Designing a minibinder for a Lon proteolytic domain-containing protein

The target is a Lon proteolytic domain-containing protein from Mesangiospermae, possibly just one domain of it.

Target sequence: MISSFLEFPIPNNVAFIGEIGLGGELRMVPKMEKRVSTVAKLGYKKCVVPKLAEKSLEGLDFGEIEILACKNLKEVINTVFVADG

Starting binder: SEEEWRVRTKRGNRGIMTLRFDEDGWHVVEVRLKSGTAVLVEFPSPESAPAAMRLAMAMVNALDQ

Predicted starting complex, target first:
Amino acid sequence: MISSFLEFPIPNNVAFIGEIGLGGELRMVPKMEKRVSTVAKLGYKKCVVPKLAEKSLEGLDFGEIEILACKNLKEVINTVFVADG
Amino acid sequence: SEEEWRVRTKRGNRGIMTLRFDEDGWHVVEVRLKSGTAVLVEFPSPESAPAAMRLAMAMVNALDQ
């Protein structure tokens, strides 16, 4: 388990996975589970996903990453960043 | 393909925005500030790139404390 992760600092980072519609709505993309797993391995602390993907990701273990489900772009900005104040 | 731009946050902090289009159909925009703060937006369609770039800037501005 000795790793070089101790040599590179990872700041508080947020990842987003999804498709953004013209009206700002968030749509699912294929392979949500694999994509979330990938960003978790990259060291992101939070991952925003479309609200409709929330159920498909329930019960899965991605480690320490926090999964945040949002319906649209406005909700992403107002909920993800303001709520943790 | 891969494109890079210099960007600044609202507070004036400098960073690099990188836009990468993958032939597997998965595209990424990353904004990384000199401070080390980074955000990543993964999107499935090239026509979503402008929205993804706007989201990445909005996210990094919110994190830029």
């Amino acid at each position: 388990m000795i790793s070089s992760f101790l040599e590179f600092p990872i700041p508080n980072n947020v990842a987003f996975i999804g498709e953004i519609g013209l009206g700002g709505e968030l749509r699912m993309v294929p392979k949500m589970e694999k994509r979330v797993s990938t960003v978790a391995k990259l060291g992101y602390k939070k991952c925003v996903v479309p609200k409709l993907a929330e159920k498909s990701l329930e019960g899965l273990d991605f480690g320490e990453i926090e999964i945040l489900a949002c319906k649209n772009l406005k909700e992403v900005i107002n909920t993800v960043f303001v709520a943790d104040g | 393909s891969e494109e890079e731009w210099r960007v600044r946050t609202k507070r004036g902090n400098r960073g690099i925005m990188t836009l990468r289009f993958d032939e597997d159909g998965w595209h990424v925009v990353e904004v990384r500030l000199k401070s080390g703060t980074a955000v990543l937006v993964e999107f499935p369609s090239p026509e979503s790139a402008p929205a993804a770039m706007r989201l990445a800037m909005a996210m990094v501005n919110a994190l830029d404390q």

All structures and outcomes here are computed predictions, and none has been checked by experiment.

What does the swap A51L do in the binder's helix?

Result: The design is predicted to bind much better and becomes the parent, on which the next step builds. A51 only grazes target I20, and leucine makes no consistent target contact in this model, though binder Q65 gains one with target F81. The contacts do not explain so large a gain.

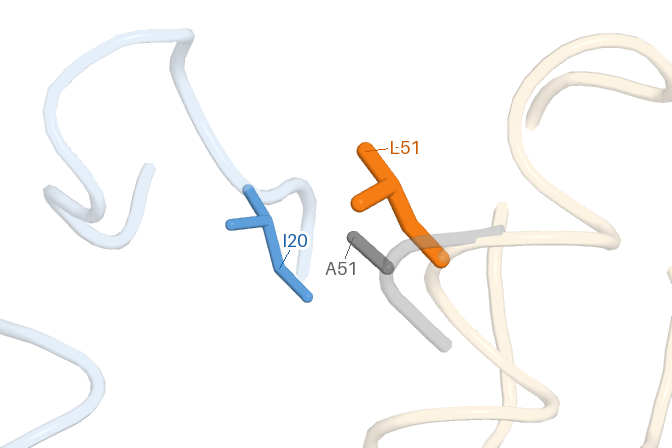
A51L near target I20, with the old side chain gray, the new one orange and target residues blue. Each close-up shows one of several predicted models, with close polar atoms joined by dashes; only those that persist from model to model count as bonds in the text.

What happens with G36I, in the binder's fourth strand, and S45K, in the loop after it?

Result: Predicted binding is much worse, and both swaps are dropped. In the parent, G36 lies lightly against target P11 and N13, and S45 against target E19. The variant cannot be placed reliably on the target. Isoleucine may not fit where glycine does, but either swap could be responsible.

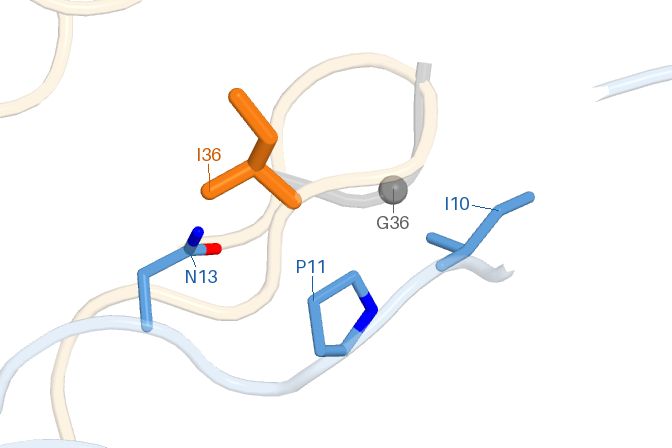
G36I laid onto the parent's pose, with target I10, P11 and N13.

How does W26L, in the binder's third strand, fare?

Result: It is predicted to bind much worse, so tryptophan stays. Leucine keeps the contact with target R35 and adds V29, but hydrogen bonds from binder R32 and A38 to target N12 and N13 disappear. The smaller side chain may let the binder shift.

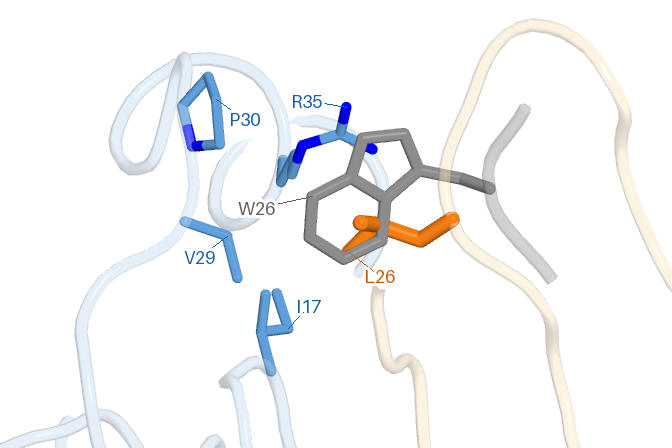
W26L with target I17, V29, P30 and R35.

What comes of pairing L40Q in the fourth strand with L55M in the helix?

Result: The pair is predicted to bind much worse and is discarded. Q40 keeps leucine's backbone bonds to target V14 and F16 and adds a hydrogen bond to Y44, while M55 adds target I20 to its contacts. New salt bridges form too, but two bonds to target N12 and N13 go. Placing a polar amide where leucine rests on target A15 and Y44 may be costly, though its effect cannot be separated from that of L55M.

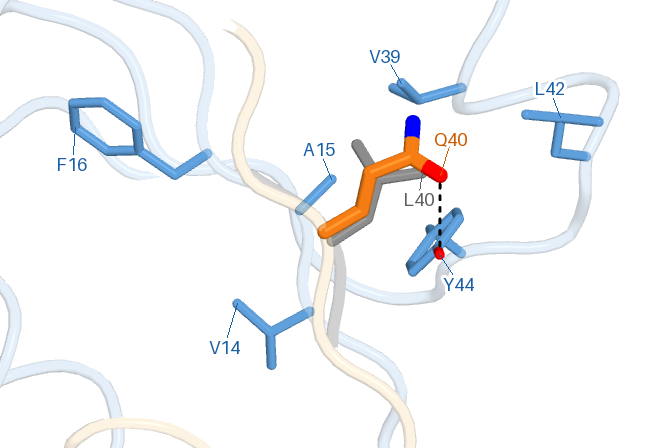
L40Q with target V14, A15, F16, V39, L42 and Y44.

What about A62I and L63F, at the end of the helix?

Result: The parent stays, as this variant is predicted to bind much worse. I62 reaches target I77 as well as F81. F63 holds target V14 and V80 but loses N13, and binder A38 also loses a hydrogen bond to N13. The combined bulk may crowd this end of the interface.

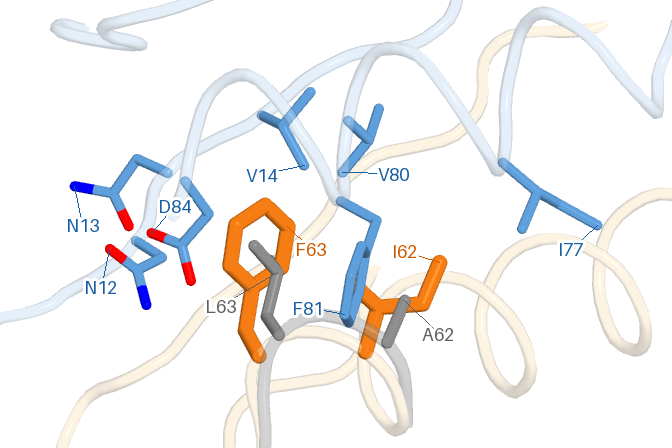
L63F and A62I with target N12, N13, V14, I77, V80, F81 and D84.

How does W26F compare with the parent?

Result: It is predicted to bind much worse and is not kept. Phenylalanine touches target V29 and P30 in addition to R35, while binder Q65 leaves target F81. Since leucine also loses here, the position seems to need tryptophan's broad double ring, although the contacts alone do not show why.

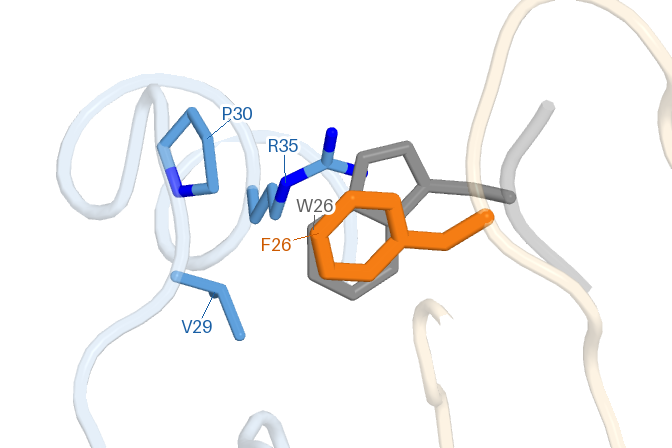
W26F with target V29, P30 and R35.

What does L63M do on its own?

Result: The prediction is much worse binding, so leucine remains. Methionine still meets target V14 and V80 but trades N13 for N12. Binder W26 gains target T38 and V39, while binder R32 and A38 lose their hydrogen bonds to N12 and N13. Leucine's branched shape may help keep that stretch of the target seated.

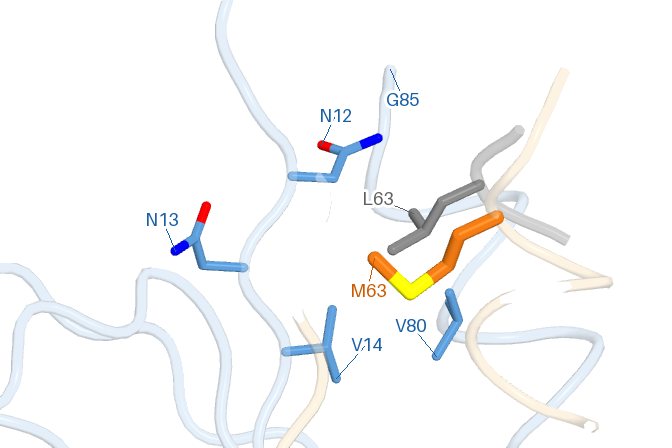
L63M with target N12, N13, V14, V80 and G85.

What follows from L40P in the fourth strand together with A62M in the helix?

Result: This design is predicted to bind much worse and is set aside. No dependable bound arrangement emerges. L40 pairs through its backbone with target V14 and F16, and proline lacks the amide hydrogen that such pairing needs. That is the likely cause, though replacing the small A62 against target F81 may contribute.

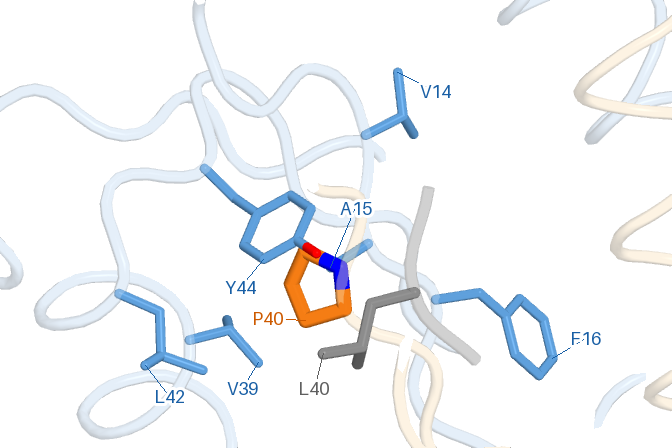
L40P laid onto the parent's pose, with target V14, A15, F16, V39, L42 and Y44.

What do A38S and F43M, both in the fourth strand, bring?

Result: The design is predicted to bind better, and both swaps enter the parent. Serine keeps the backbone pairing with target N13 and V14 and adds a hydrogen bond to N12. F43 only brushes target G18, whereas the flexible methionine settles against the hydrophobic target residues F16 and I20. Binder D22 and D24 also form salt bridges with target R35. Either swap, or both, could account for the gain.

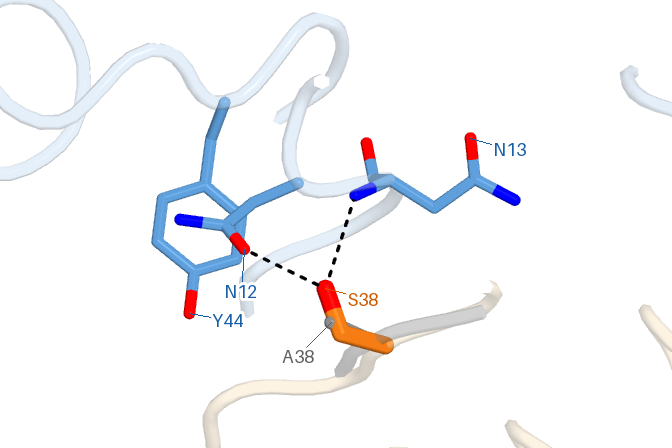
A38S with target N12, N13 and Y44.

What is the effect of S45R in the loop?

Result: Predicted binding is about the same, and serine stays. S45 hydrogen-bonds to target E19. Arginine forms a salt bridge with E19 but also approaches the positively charged target R27, and bonds to target N12 and N13 are lost. These effects may cancel.

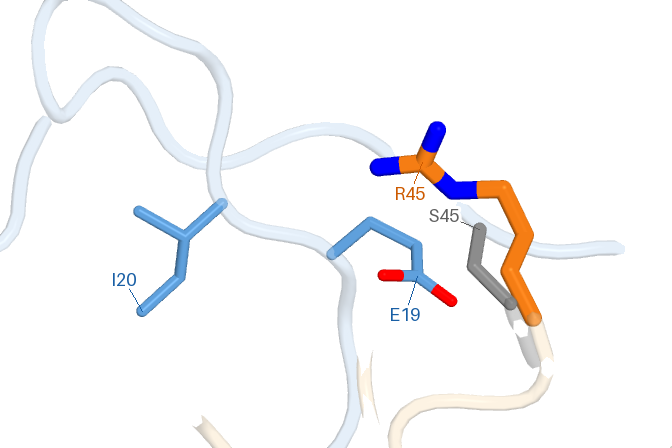
S45R with target E19 and I20.

How do the strand swap L40M and the helix swap L55V work together?

Result: They are predicted to bind much worse, and neither is kept. M40 preserves leucine's contacts and adds target L42. The shorter V55, however, loses target F16 and only skims I20, while binder M59 and Q65 leave target V80 and F81. Looser helix packing is a plausible cause, though L40M may share in it.

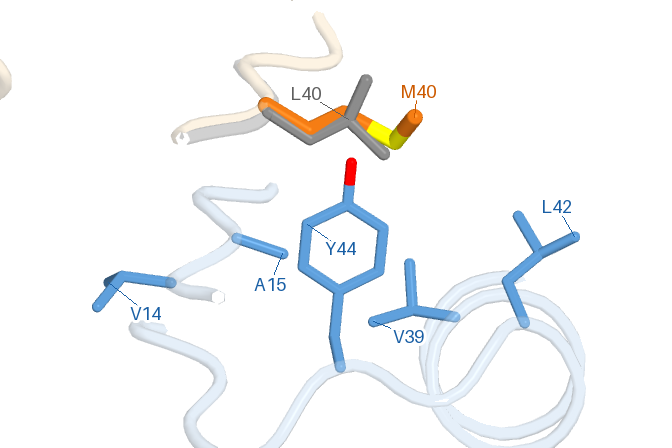
L40M with target V14, A15, V39, L42 and Y44.

And R32F in the third strand with M43L in the fourth?

Result: This pair is predicted to bind much worse, leaving the parent unchanged. Phenylalanine cannot make R32's hydrogen bond to target N12 and hardly reaches target Y44. L43 covers target F16 and I20 as methionine does. Binder S38 and S45 also lose bonds to target N12 and E19. The polar losses may matter most, but neither swap is tested alone.

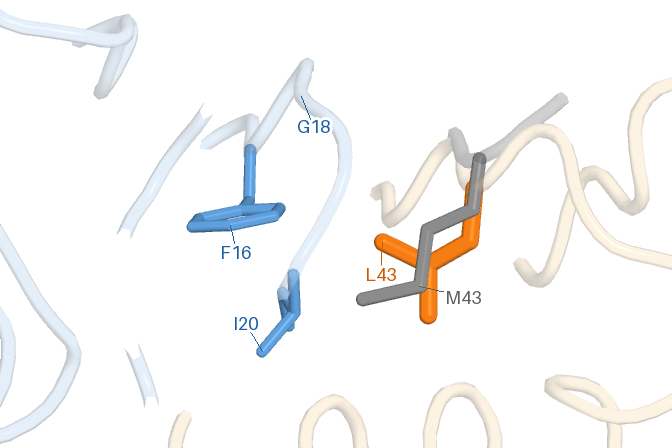
M43L with target F16, G18 and I20.

What happens with L55T alone?

Result: Binding is predicted to be much worse, and the swap is dropped. L55 rests on the ring of target F16, and with threonine the model finds no reliable placement for the binder. A short, polar side chain probably cannot fill this hydrophobic site, which also fits the earlier loss with valine.

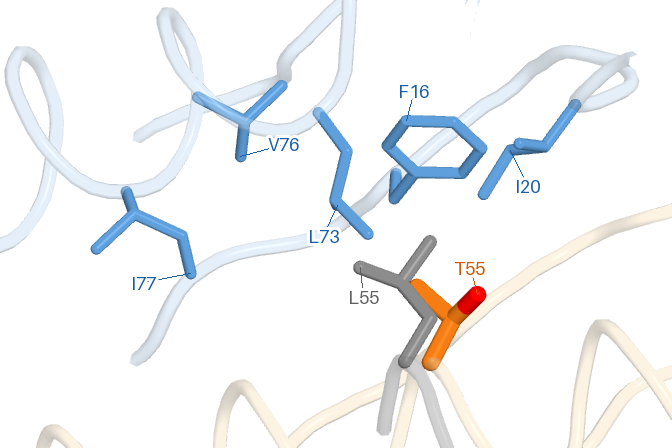
L55T with target F16, I20, L73, V76 and I77.

What does E30D do in the third strand?

Result: The prediction hardly changes, and the parent keeps glutamate. Both acids make only glancing contact with target Y44, so shortening the side chain seems to matter little.

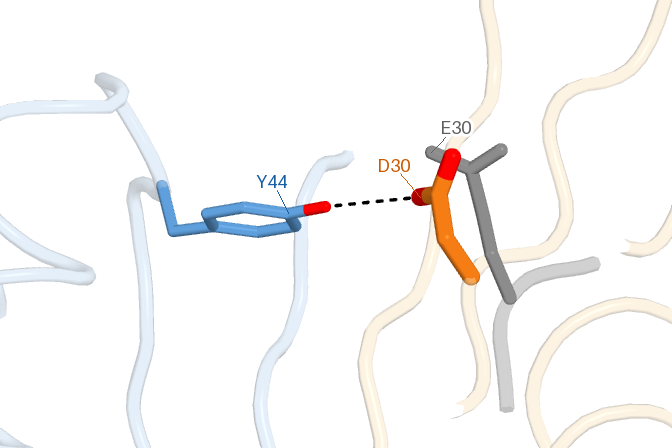
E30D with target Y44.

How does E42M, in the fourth strand, turn out?

Result: It is predicted to bind better and becomes the parent. The backbone bonds to target F16 and G18 remain, and methionine trades a salt bridge with target R35 for packing against target V39. Binder D22 and D24 already pair with R35, so a nonpolar contact may be worth more here than a third acid.

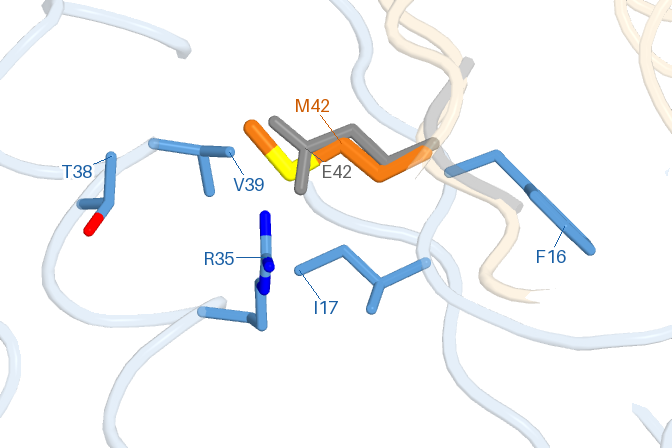
E42M with target F16, I17, R35, T38 and V39.

What about D24E, in the loop before the third strand?

Result: The design is predicted to bind about as well as the parent, so aspartate stays. D24 forms salt bridges with target K31 and R35, and the longer glutamate also reaches K34. An extra ion pair probably adds little where water can compete for the charges.

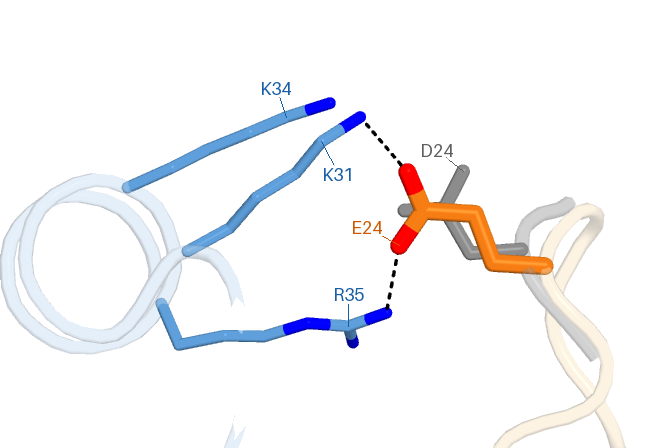
D24E with target K31, K34 and R35.

What happens when S38A restores the starting residue?

Result: Predicted binding becomes much worse, and serine is retained. S38 hydrogen-bonds to target N13 and V14, whereas alanine only hovers near them. Binder M42, S45 and M59 lose contacts too. This isolates serine's value in the current parent, and suggests that its hydroxyl helps seat the strand beside the target's asparagines.

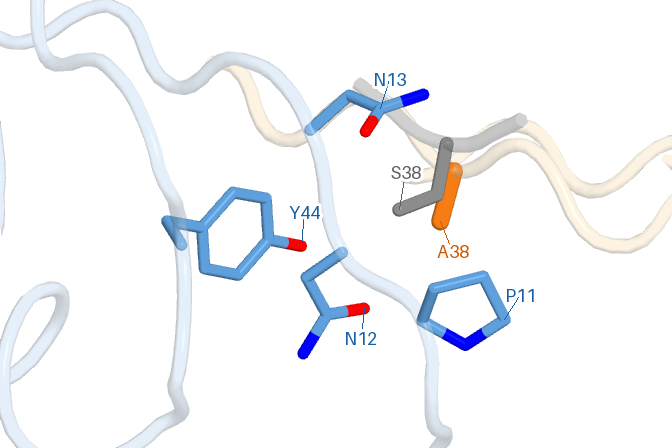
S38A with target P11, N12, N13 and Y44.

How does V39F, in the same strand, fare?

Result: It is predicted to bind much worse and is discarded. Valine scarcely meets target V14 and Y44, while phenylalanine presses against V14. Meanwhile, binder M59, A62 and L63 lose target F16, V80 and V14, respectively. The ring may wedge the helix away from the target.

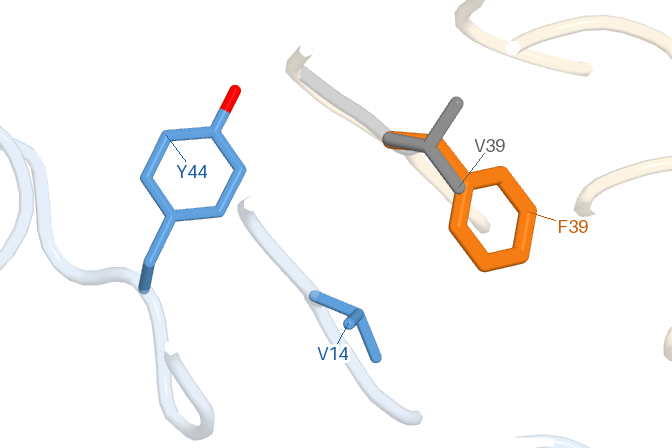
V39F with target V14 and Y44.

What does M43E do?

Result: The variant is predicted to bind much worse, so methionine stays. Glutamate gives up the packing on target F16 and I20 and lies against target E19, another acid. Binder S45 also loses its backbone bond to E19. Lost hydrophobic contact and charge repulsion probably both contribute.

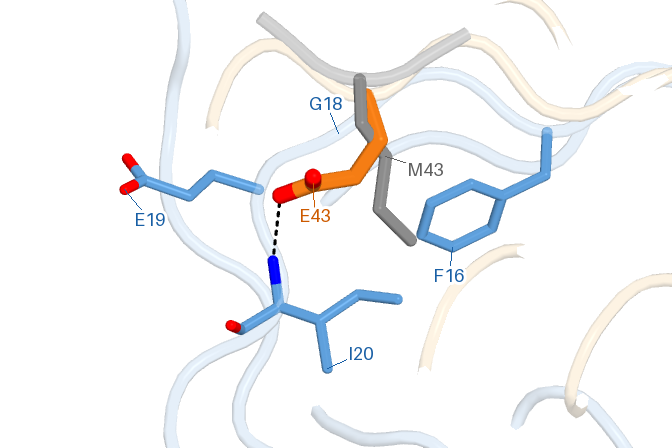
M43E with target F16, G18, E19 and I20.

The best design overall carries A38S, E42M, F43M and A51L. It is predicted to bind much better than the starting binder, with a confidently modelled interface.

Final binder: SEEEWRVRTKRGNRGIMTLRFDEDGWHVVEVRLKSGTSVLVMMPSPESAPLAMRLAMAMVNALDQ

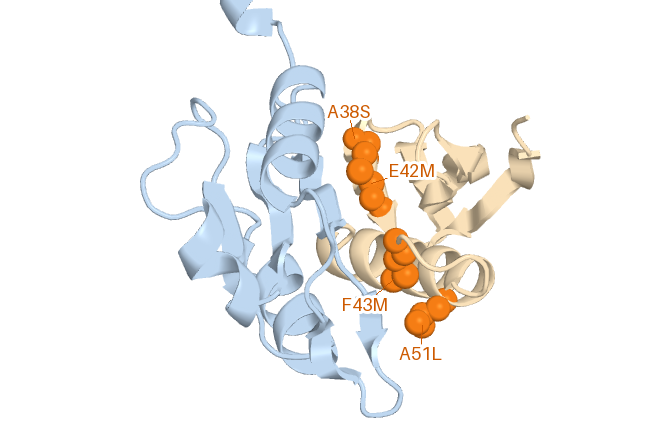
The final complex, with the target pale blue, the binder pale orange and side chains that differ from the start as orange spheres.

What does this target want from a binder?

The predictions favor a strand whose backbone pairs with target V14, F16 and G18 through binder positions 38, 40 and 42. Along it, they favor serine at 38, a compact valine at 39, leucine at 40 and methionines at 42 and 43. The helix covers the target's hydrophobic V14, F16, I20, V80 and F81 using L51, which meets I20 in the final model, along with L55, M59, a small A62 and L63. Binder W26 lies on target I17, V29, P30 and R35, and acids at 22 and 24 complement the target's positive patch at K31 and R35.

The predictions argue against a smaller side chain at 26, a short polar one at 55, a ring at 39, methionine at 63 and an acid at 43. Proline in the pairing strand and extra bulk at 36 or 62 are also suspect, though tried only alongside other swaps. Extra salt bridges from positions 24 and 45 bring no predicted gain.